An antibody Fv against ribonuclease P protein component 1

The surface this Fv covers on Saccharolobus solfataricus ribonuclease P protein component 1 mixes aromatic and aliphatic side chains with lysines, an arginine and an aspartate. All structures and effects on binding here are a prediction model's presumably sensible guesses, not measurements.

Target: MILDYINSRIKILWYTDPFLISREGVIVLETEKTFLIKLEEKNKFIRIFKAHGIFEITFKGKSFIIAGYKLVRKPWKRI

Starting design: VH: QVQLVQSGAEVKKPGASVKVSCKASGYDFEYYSMHWVRQAPGQGLEWMGYIDFFEGEIKYNEKFKGKATMTSDTSASTAYMELSSLRSDDTAVYYCARNRETLNDLQYWGQGTTVTVSS VL: DIVMTQSPSTLSASVGDRVTITCKASQSVDTDLAWYQQKPGKAPKLLISDADYLMSGVPSRFSGSGSGTEFTLTISSLQPDDFATYFCQQVDSSPLTFGQGTKLEIK

The predicted pose of the binder on its target:
């Protein structure tokens, strides 16, 4: 099943910009290469690049850790 | 290491134009934006606009629309700013500056380019 | 345009002093506020991101605080290297306006 991760919780375990490391939020938009995240502790929306980080995503009550480059997908690709 | 190297000082007459370059190195140019900031002699800093290279968005401070034109050559990792119809009050130091990846704070700055407009 | 007003415009202080510079925004900018240091003839240097995040390599005597419309930069014990001009900048909305600057001078 191919799903977007909109409304999933995300924790940034590592990122190229250290400002984001250990921060948490909610995915509000997703593109092929990016997430737009509302940060939990700040009233702030931030675009992040999937390829630049390692994330813990909670989707439909289940959590998993993934290197974000593996979430980069083309519109025509299924699974 | 990130470096932004700007073109050299320019002396121009009123009515001329000038194109300032900003060559970037040490990072992946397409994931960032390049901002331009001016500083008139003895004055504060004034934000002019940016190019976001990931989505190609260009945003100008309304004050500089029609005066400044921002362009880039991504294959050369170089940003440009052209000032047209120069007047004496365009005399300033012009900086390029790159954001930090996730925010619009200006983390890395060029050395500045002095543009002097005199008759 | 969001107007950023710094106070004081000039501050005279001695080595070892604790100094505080304020920046007031004409409307809320949440925490989207940066602080820069500029020495004569040089480009500005980013000190603090997002109101209170100290940039790598910046001495721990520098700190920032605030949210909304009022922000402060504090230097807990002035060193000779700290005499410079300081600027705040809001990065909440375009145009990304700077404060007018605060010149920190030796007393």
């Amino acid at each position: 099943m191919i799903l977007d991760y909109i409304n999933s919780r995300i924790k940034i375990l590592w990122y190229t910009d250290p400002f984001l490391i250990s921060r948490e939020g909610v995915i509000v938009l997703e593109t092929e290469k990016t997430f737009l995240i509302k940060l939990e502790e700040k009233n702030k929306f931030i675009r992040i690049f999937k390829a630049h980080g390692i994330f813990e995503i909670t989707f439909k009550g289940k959590s998993f850790i993934i290197a974000g480059y593996k979430l980069v997908r083309k519109p025509w690709k299924r699974i | 290491q990130v470096q932004l190297v700007q073109s050299g000082a320019e002396v121009k007459k009123p009515g001329a134009s000038v194109k300032v370059s900003c060559k970037a190195s040490g990072y992946d140019f397409e994931y960032y934006s390049m901002h331009w900031v001016r500083q008139a002699p003895g004055q504060g800093l004034e934000w002019m606009g940016y190019i976001d290279f990931f989505e190609g968005e260009i945003k100008y401070n309304e004050k500089f629309k029609g005066k400044a034109t921002m362009t880039s050559d991504t294959s050369a990792s170089t940003a440009y700013m052209e000032l047209s119809s120069l007047r004496s009050d365009d005399t300033a130091v012009y900086y390029c500056a790159r954001n930090r990846e996730t925010l619009n704070d200006l983390q890395y700055w060029g050395q500045g380019t002095t543009v002097t407009v005199s008759s | 345009d969001i107007v950023m007003t710094q106070s004081p415009s000039t501050l005279s202080a001695s080595v070892g002093d604790r100094v505080t510079i304020t920046c007031k925004a004409s409307q809320s900018v949440d925490t989207d506020l940066a602080w820069y240091q500029q020495k004569p003839g040089k480009a500005p240097k980013l000190l603090i991101s997002d109101a209170d995040y100290l940039m790598s390599g910046v001495p721990s005597r520098f700190s920032g605080s605030g949210s909304g419309t009022e922000f402060t930069l504090t230097i807990s014990s002035l060193q000779p290297d700290d005499f410079a001009t300081y600027f705040c900048q809001q990065v909440d909305s375009s145009p990304l306006t700077f404060g007018q600057g605060t010149k920190l001078e030796i007393k």

Numbering runs sequentially along each chain. Binder residues are marked VH or VL, and unmarked residues are the target's. Each step modifies the current lead, initially the starting design, and is compared with it.

Step 1. Q: What do VH Asp52Gln and Glu101Arg do with VL Asp30Gln and Thr31Asp? A: They are expected to hurt greatly. VH Asp52 in CDR-H2 normally pairs with Arg47, while VH Glu101 in CDR-H3 hydrogen-bonds to Tyr15, Thr16 and His52. Arginine may suit this basic surface poorly, but the variant cannot be placed reliably.

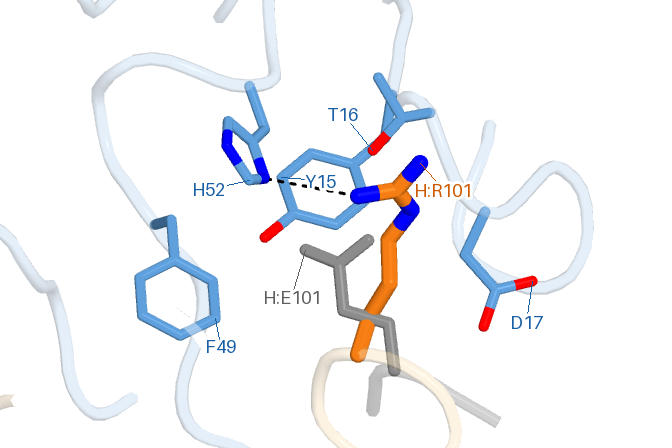
VH Glu101Arg near Tyr15, Phe49 and His52, with the old side chain gray, the new one orange and target residues blue. The close-ups each come from a single predicted structure, whose polar contacts are dashed; the text follows the consensus of the predictions, so the two can differ.

Step 2. Q: How does VH Glu101His fare with VL Asp30Val and Asp50Trp? A: The set is expected to hurt badly. In CDR-L2, VL Trp50 touches more of the target but gives up salt bridges to Lys42 and Lys44. VH His101 exchanges the glutamate's hydrogen bonds for bonding to the Arg47 backbone. Extra packing apparently cannot replace these polar contacts.

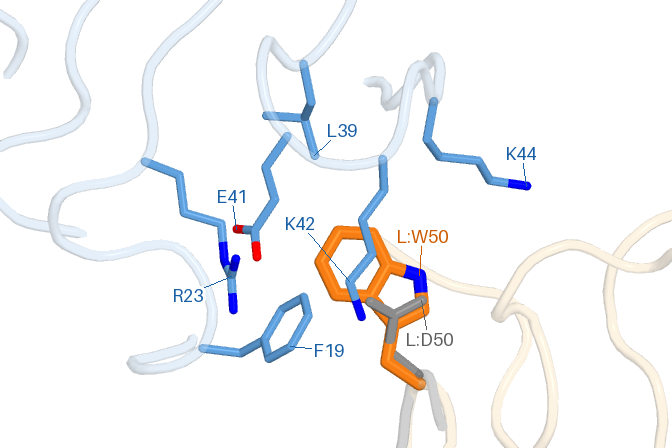
VL Asp50Trp with Phe19, Arg23, Lys42 and Lys44.

Step 3. Q: What follows from VH Tyr31Ser, Glu101Ile and Thr102His? A: These are expected to hurt severely. VH Ser31 in CDR-H1 no longer reaches His52, the VH Ile101 side chain cannot hydrogen-bond, and VH His102 loses Tyr15 packing and a backbone bond with Asp17. Any of these losses could contribute.

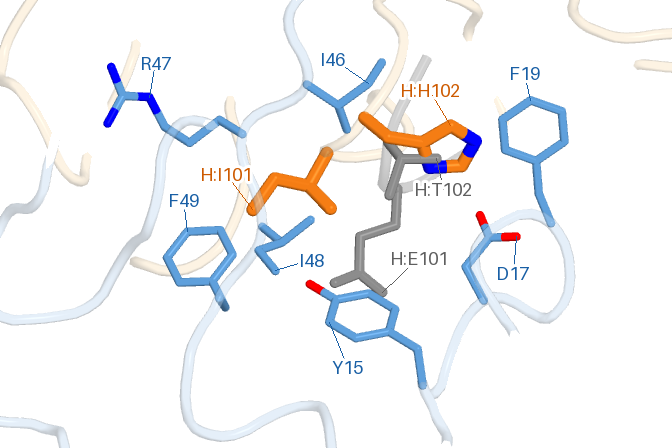
VH Thr102His and Glu101Ile with Tyr15, Asp17 and Phe49.

Step 4. Q: What about VH Glu101Gln and Thr102Val? A: The pair is expected to help and joins the current lead. Glutamine loses the Thr16 hydrogen bond but keeps those to Tyr15 and His52. Valine, shaped like threonine, still rests against Tyr15, Asp17 and Leu20, without bonding to Asp17. These less polar side chains may be easier to bury.

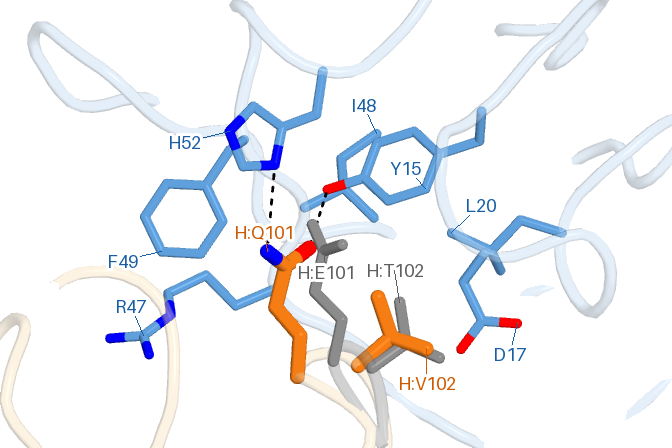
VH Thr102Val and Glu101Gln with Tyr15, Asp17, Leu20 and His52.

Step 5. Q: What comes of VH Phe53Tyr, Glu55Asp and Leu106Val with VL Ser94Thr? A: They are expected to help slightly and are kept. VH Asp55 preserves the salt bridge to Arg47, and the others make no lasting target contact, so the contacts leave the gain unexplained.

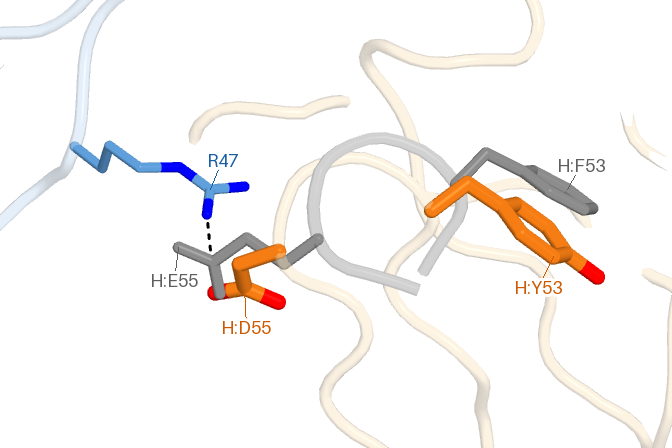
VH Glu55Asp and Phe53Tyr with Arg47.

Step 6. Q: How do VH Tyr31Phe and Val102Ser fare with VL Asp32Gln and Asp50Glu? A: Together they are expected to hurt greatly. VH Ser102 bonds to the Arg47 backbone in place of packing on Tyr15, Asp17 and Leu20. VL Gln32 in CDR-L1 reduces a Lys44 salt bridge to a hydrogen bond. The other changed residues keep their partners, making them less likely causes.

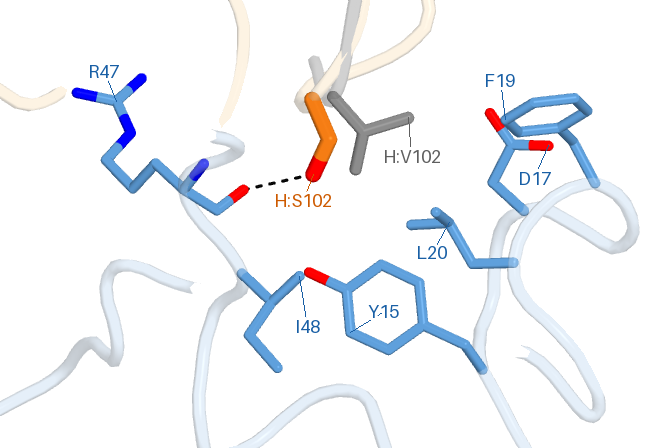
VH Val102Ser with Tyr15, Asp17, Leu20 and Arg47.

Step 7. Q: What happens with VH Gln101Glu and Val102Thr plus VL Asp92Tyr and Leu96Phe? A: Little difference is expected, and the current lead stays. Hydrogen bonds to Thr16 and Asp17 return, while the CDR-L3 changes make no steady contact. Since this reverses step 4 without clear cost, that gain may depend on context.

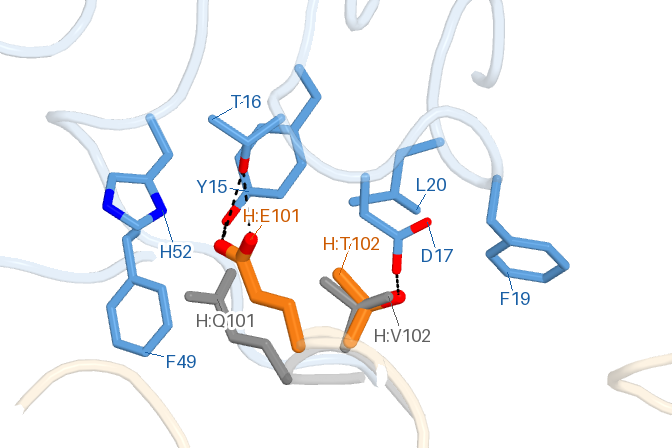
VH Val102Thr and Gln101Glu with Tyr15, Thr16, Asp17 and His52.

Step 8. Q: What do VH Tyr53Phe, Gln101Gly and Leu103Phe do? A: They are expected to hurt. VH Phe103 meets Phe19 and Lys44 as leucine does, but glycine forfeits the bonds to Tyr15 and His52 and the packing on Phe49. That missing side chain is a plausible cause.

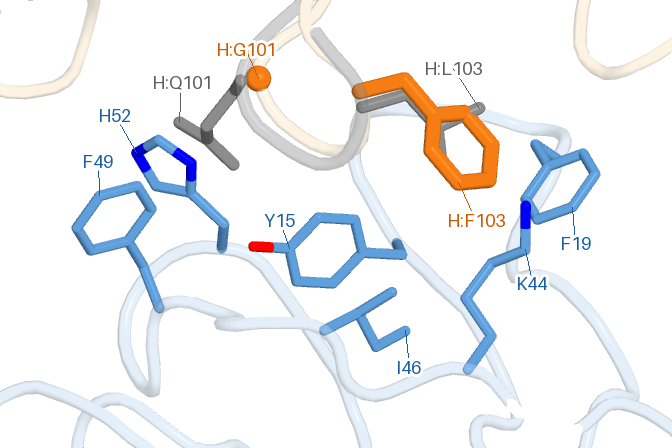
VH Leu103Phe and Gln101Gly with Tyr15, Phe19, Lys44 and His52.

Step 9. Q: What about VH Gly56Arg and Asn99Asp with VL Asp92Lys? A: This set is expected to help a little and is carried forward. None of these residues steadily touches the target. Elsewhere, VH Tyr53 gains Phe49, VH Asp52 loses Arg47, and VH Phe54 leaves Lys33 and Thr34, suggesting an indirect effect through CDR-H2.

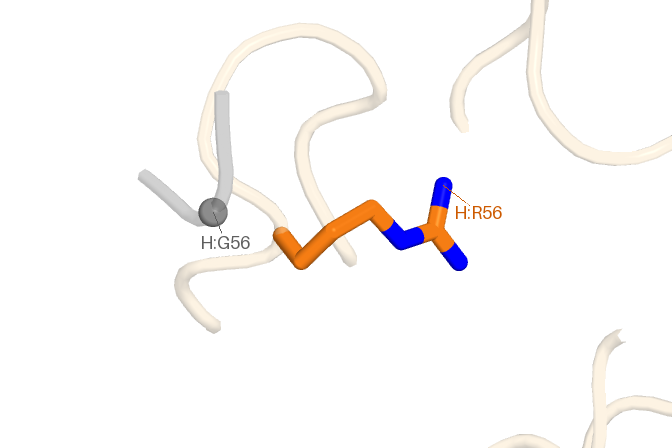
VH Gly56Arg, with no target residue near enough to draw.

Step 10. Q: How do VH Tyr31Met, Gln101Phe and Val102Tyr fare with VL Tyr53Val? A: They are expected to hurt severely. The replaced residues cover Tyr15, Phe19, Leu20, Phe49 and His52. Adjacent rings may crowd CDR-H3, although no trustworthy pose is available to show it.

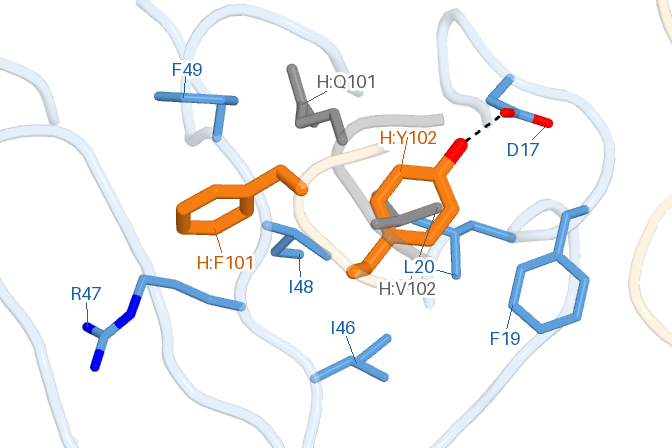
VH Val102Tyr and Gln101Phe with Asp17, Leu20 and Phe49.

Step 11. Q: What follows from VH Tyr53Phe, Arg56Gly and Val106Leu with VL Lys92Asp? A: These reversions are expected to hurt. VH Phe53 loses Phe49 and VH Phe54 loses Arg47, even as the CDR-H2 contacts dropped in step 9 return. The newer loop arrangement seems preferable, though no single change is isolated.

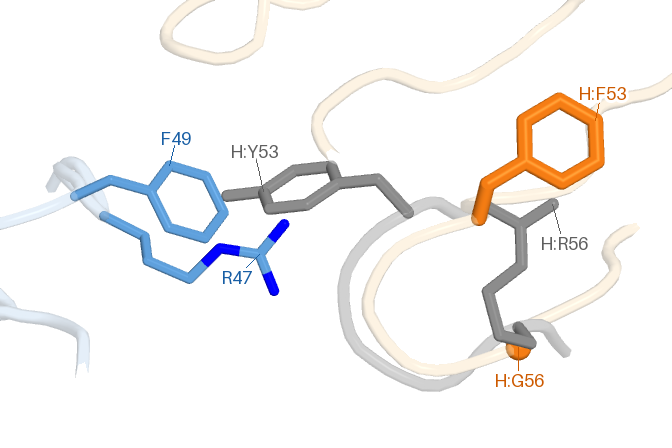
VH Tyr53Phe and Arg56Gly with Arg47 and Phe49.

Step 12. Q: What comes of VH Tyr53Phe, Arg56Gly, Gln101Glu and Leu103Phe? A: The combination is expected to hurt. CDR-H2 contacts shift as in step 11, perhaps at similar cost. VH Phe103 adds Lys44 packing, but VH Glu101 bonds to Thr16 instead of Tyr15, and VH Val102 slips off Tyr15.

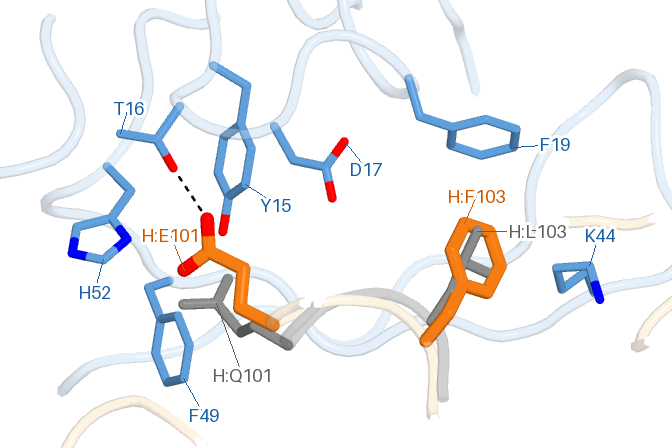
VH Gln101Glu and Leu103Phe with Tyr15, Thr16, Phe19 and Lys44.

Step 13. Q: What do VH Tyr53Pro, Gln101Glu and Val102Ser do? A: They are expected to hurt. Proline loses Phe49, and serine abandons Tyr15, Asp17 and Leu20 for the Arg47 backbone. The glutamate's added bond to Thr16 apparently does not repay the lost packing.

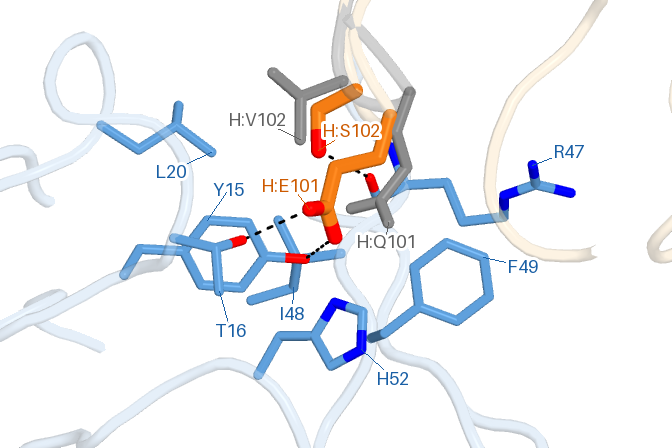
VH Gln101Glu and Val102Ser with Tyr15, Thr16, Leu20 and Arg47.

Step 14. Q: What about VH Gln101Glu and Val102Ser alone? A: The pair is expected to hurt greatly. Glutamate keeps the glutamine's partners, whereas serine retains Leu20 but loses Tyr15 and Asp17. Glutamate is tolerated beside threonine in step 7, so serine's missing branch is the likelier problem. The contacts do not explain why step 13 is milder.

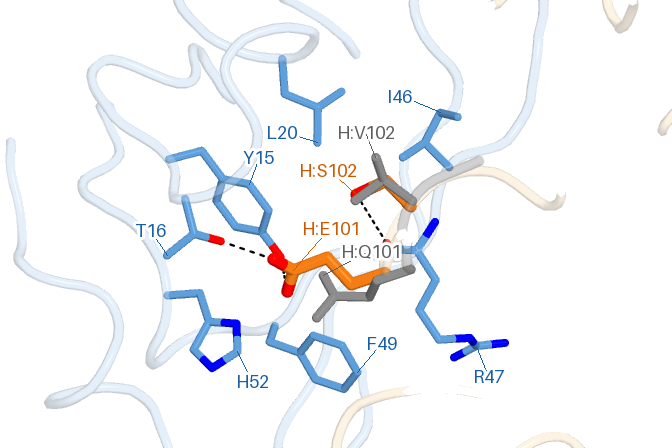
VH Gln101Glu and Val102Ser with Tyr15, Leu20, Ile46 and Arg47.

Step 15. Q: How does VH Leu103Val fare with VL Tyr53Ser? A: This is expected to hurt badly. The shorter VH Val103 misses Phe19. VL Ser53 still touches that residue but no longer bonds to its backbone, and VL Asp50 also loses contact with it. Enclosing Phe19 probably matters.

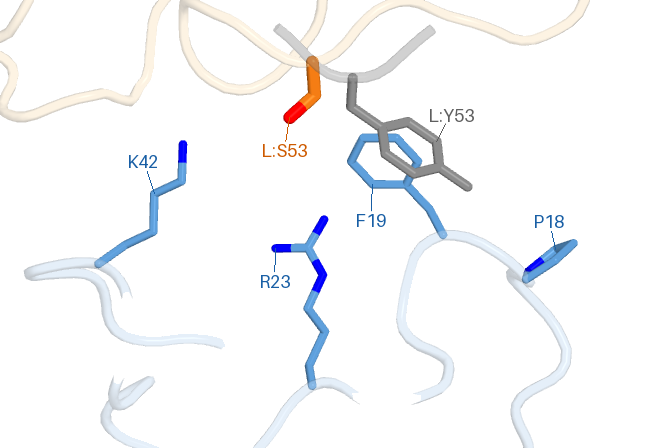
VL Tyr53Ser with Pro18, Phe19, Arg23 and Lys42.

Step 16. Q: What happens with VH Phe54Trp and Gln101Tyr? A: The expected effect is about neutral, so neither is kept. VH Trp54 trades Arg47 for Lys33 and Phe49. VH Tyr101 lies against Arg47 and Phe49 without the glutamine's hydrogen bonds, and VH Val102 gains Ile46 and Ile48. Here new packing may offset lost bonds.

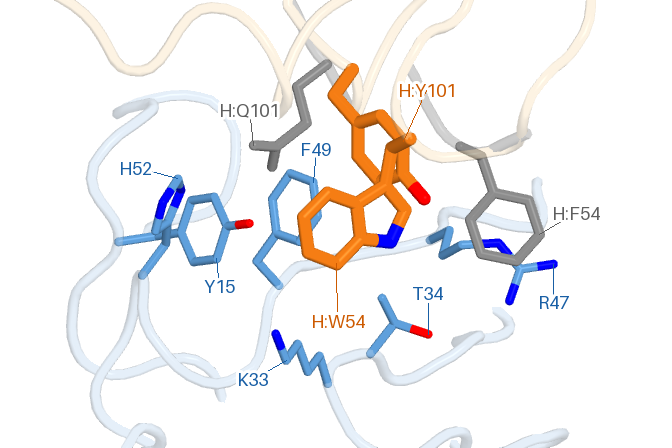
VH Gln101Tyr and Phe54Trp with Lys33, Arg47 and Phe49.

Step 17. Q: What follows from VH Phe54Gln and Leu103Ile with VL Asp32Gln and Tyr53Val? A: They are expected to hurt severely. The changes remove a ring from Arg47 and a countercharge from Lys44, and reshape the side chains around Phe19. The new pose is too uncertain to apportion blame.

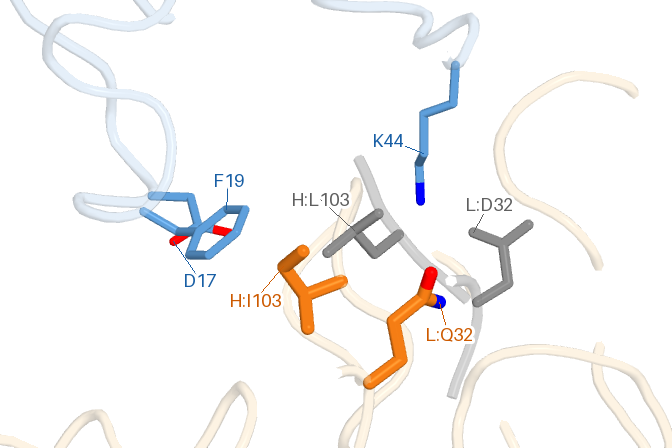
VH Leu103Ile and VL Asp32Gln with Asp17, Phe19 and Lys44.

Step 18. Q: What does VH Gln101Phe do with VL Asp52Gln? A: The pair is expected to hurt. Phenylalanine meets Thr34, Arg47, Ile48 and Phe49 but cannot hydrogen-bond to Tyr15 or His52, and VL Gln52 loses the Lys42 salt bridge. Because a ring at VH 101 is tolerated in step 16, the lost charge may contribute.

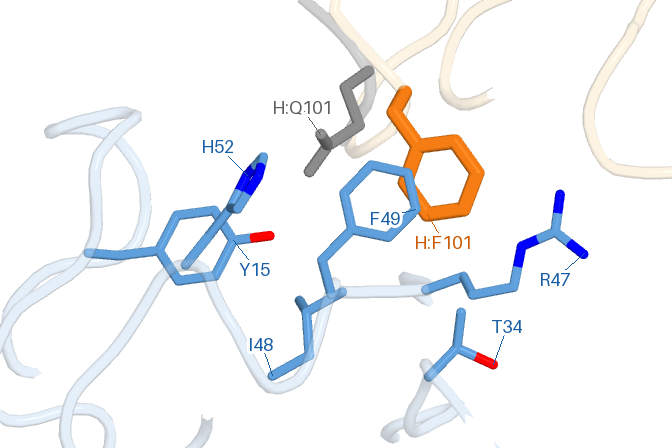
VH Gln101Phe with Thr34, Arg47, Ile48 and Phe49.

The best design is the current lead from step 9, combining the changes of steps 4, 5 and 9. Together they are expected to help greatly relative to the start, and the predicted interface is moderately confident.

Final design: VH: QVQLVQSGAEVKKPGASVKVSCKASGYDFEYYSMHWVRQAPGQGLEWMGYIDYFDREIKYNEKFKGKATMTSDTSASTAYMELSSLRSDDTAVYYCARDRQVLNDVQYWGQGTTVTVSS VL: DIVMTQSPSTLSASVGDRVTITCKASQSVDTDLAWYQQKPGKAPKLLISDADYLMSGVPSRFSGSGSGTEFTLTISSLQPDDFATYFCQQVKSTPLTFGQGTKLEIK

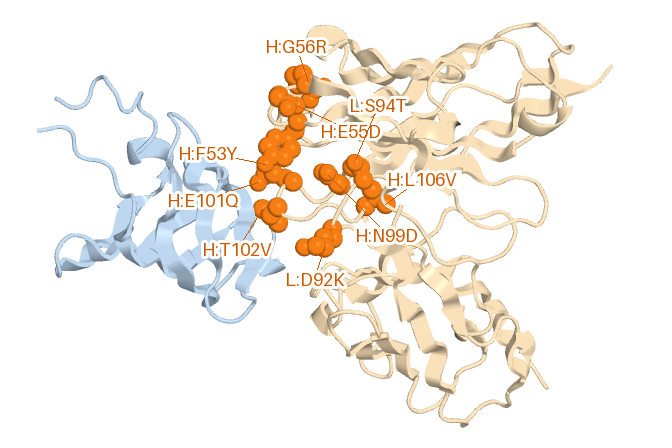
The final complex, with the target pale blue, the binder pale orange and side chains that differ from the start as orange spheres.

The predictions favor an interface centered on CDR-H3. VH Arg100 pairs with Asp17, VH Gln101 offers a neutral amide to Tyr15 and His52, and a small branched residue at VH 102, valine or possibly threonine, fits against Tyr15 and Leu20. Around this center, they favor VH Leu103 and VL Tyr53 on Phe19, aromatics at VH 31, 53 and 54 over Phe49, His52 and Arg47, and acids at VL 32, 50 and 52 facing Lys42 and Lys44.

Judging from changes made in groups, the predictions argue against serine or large rings at VH 102, glycine or arginine at VH 101, smaller side chains around Phe19, and neutralizing the VL acids that meet the target's lysines.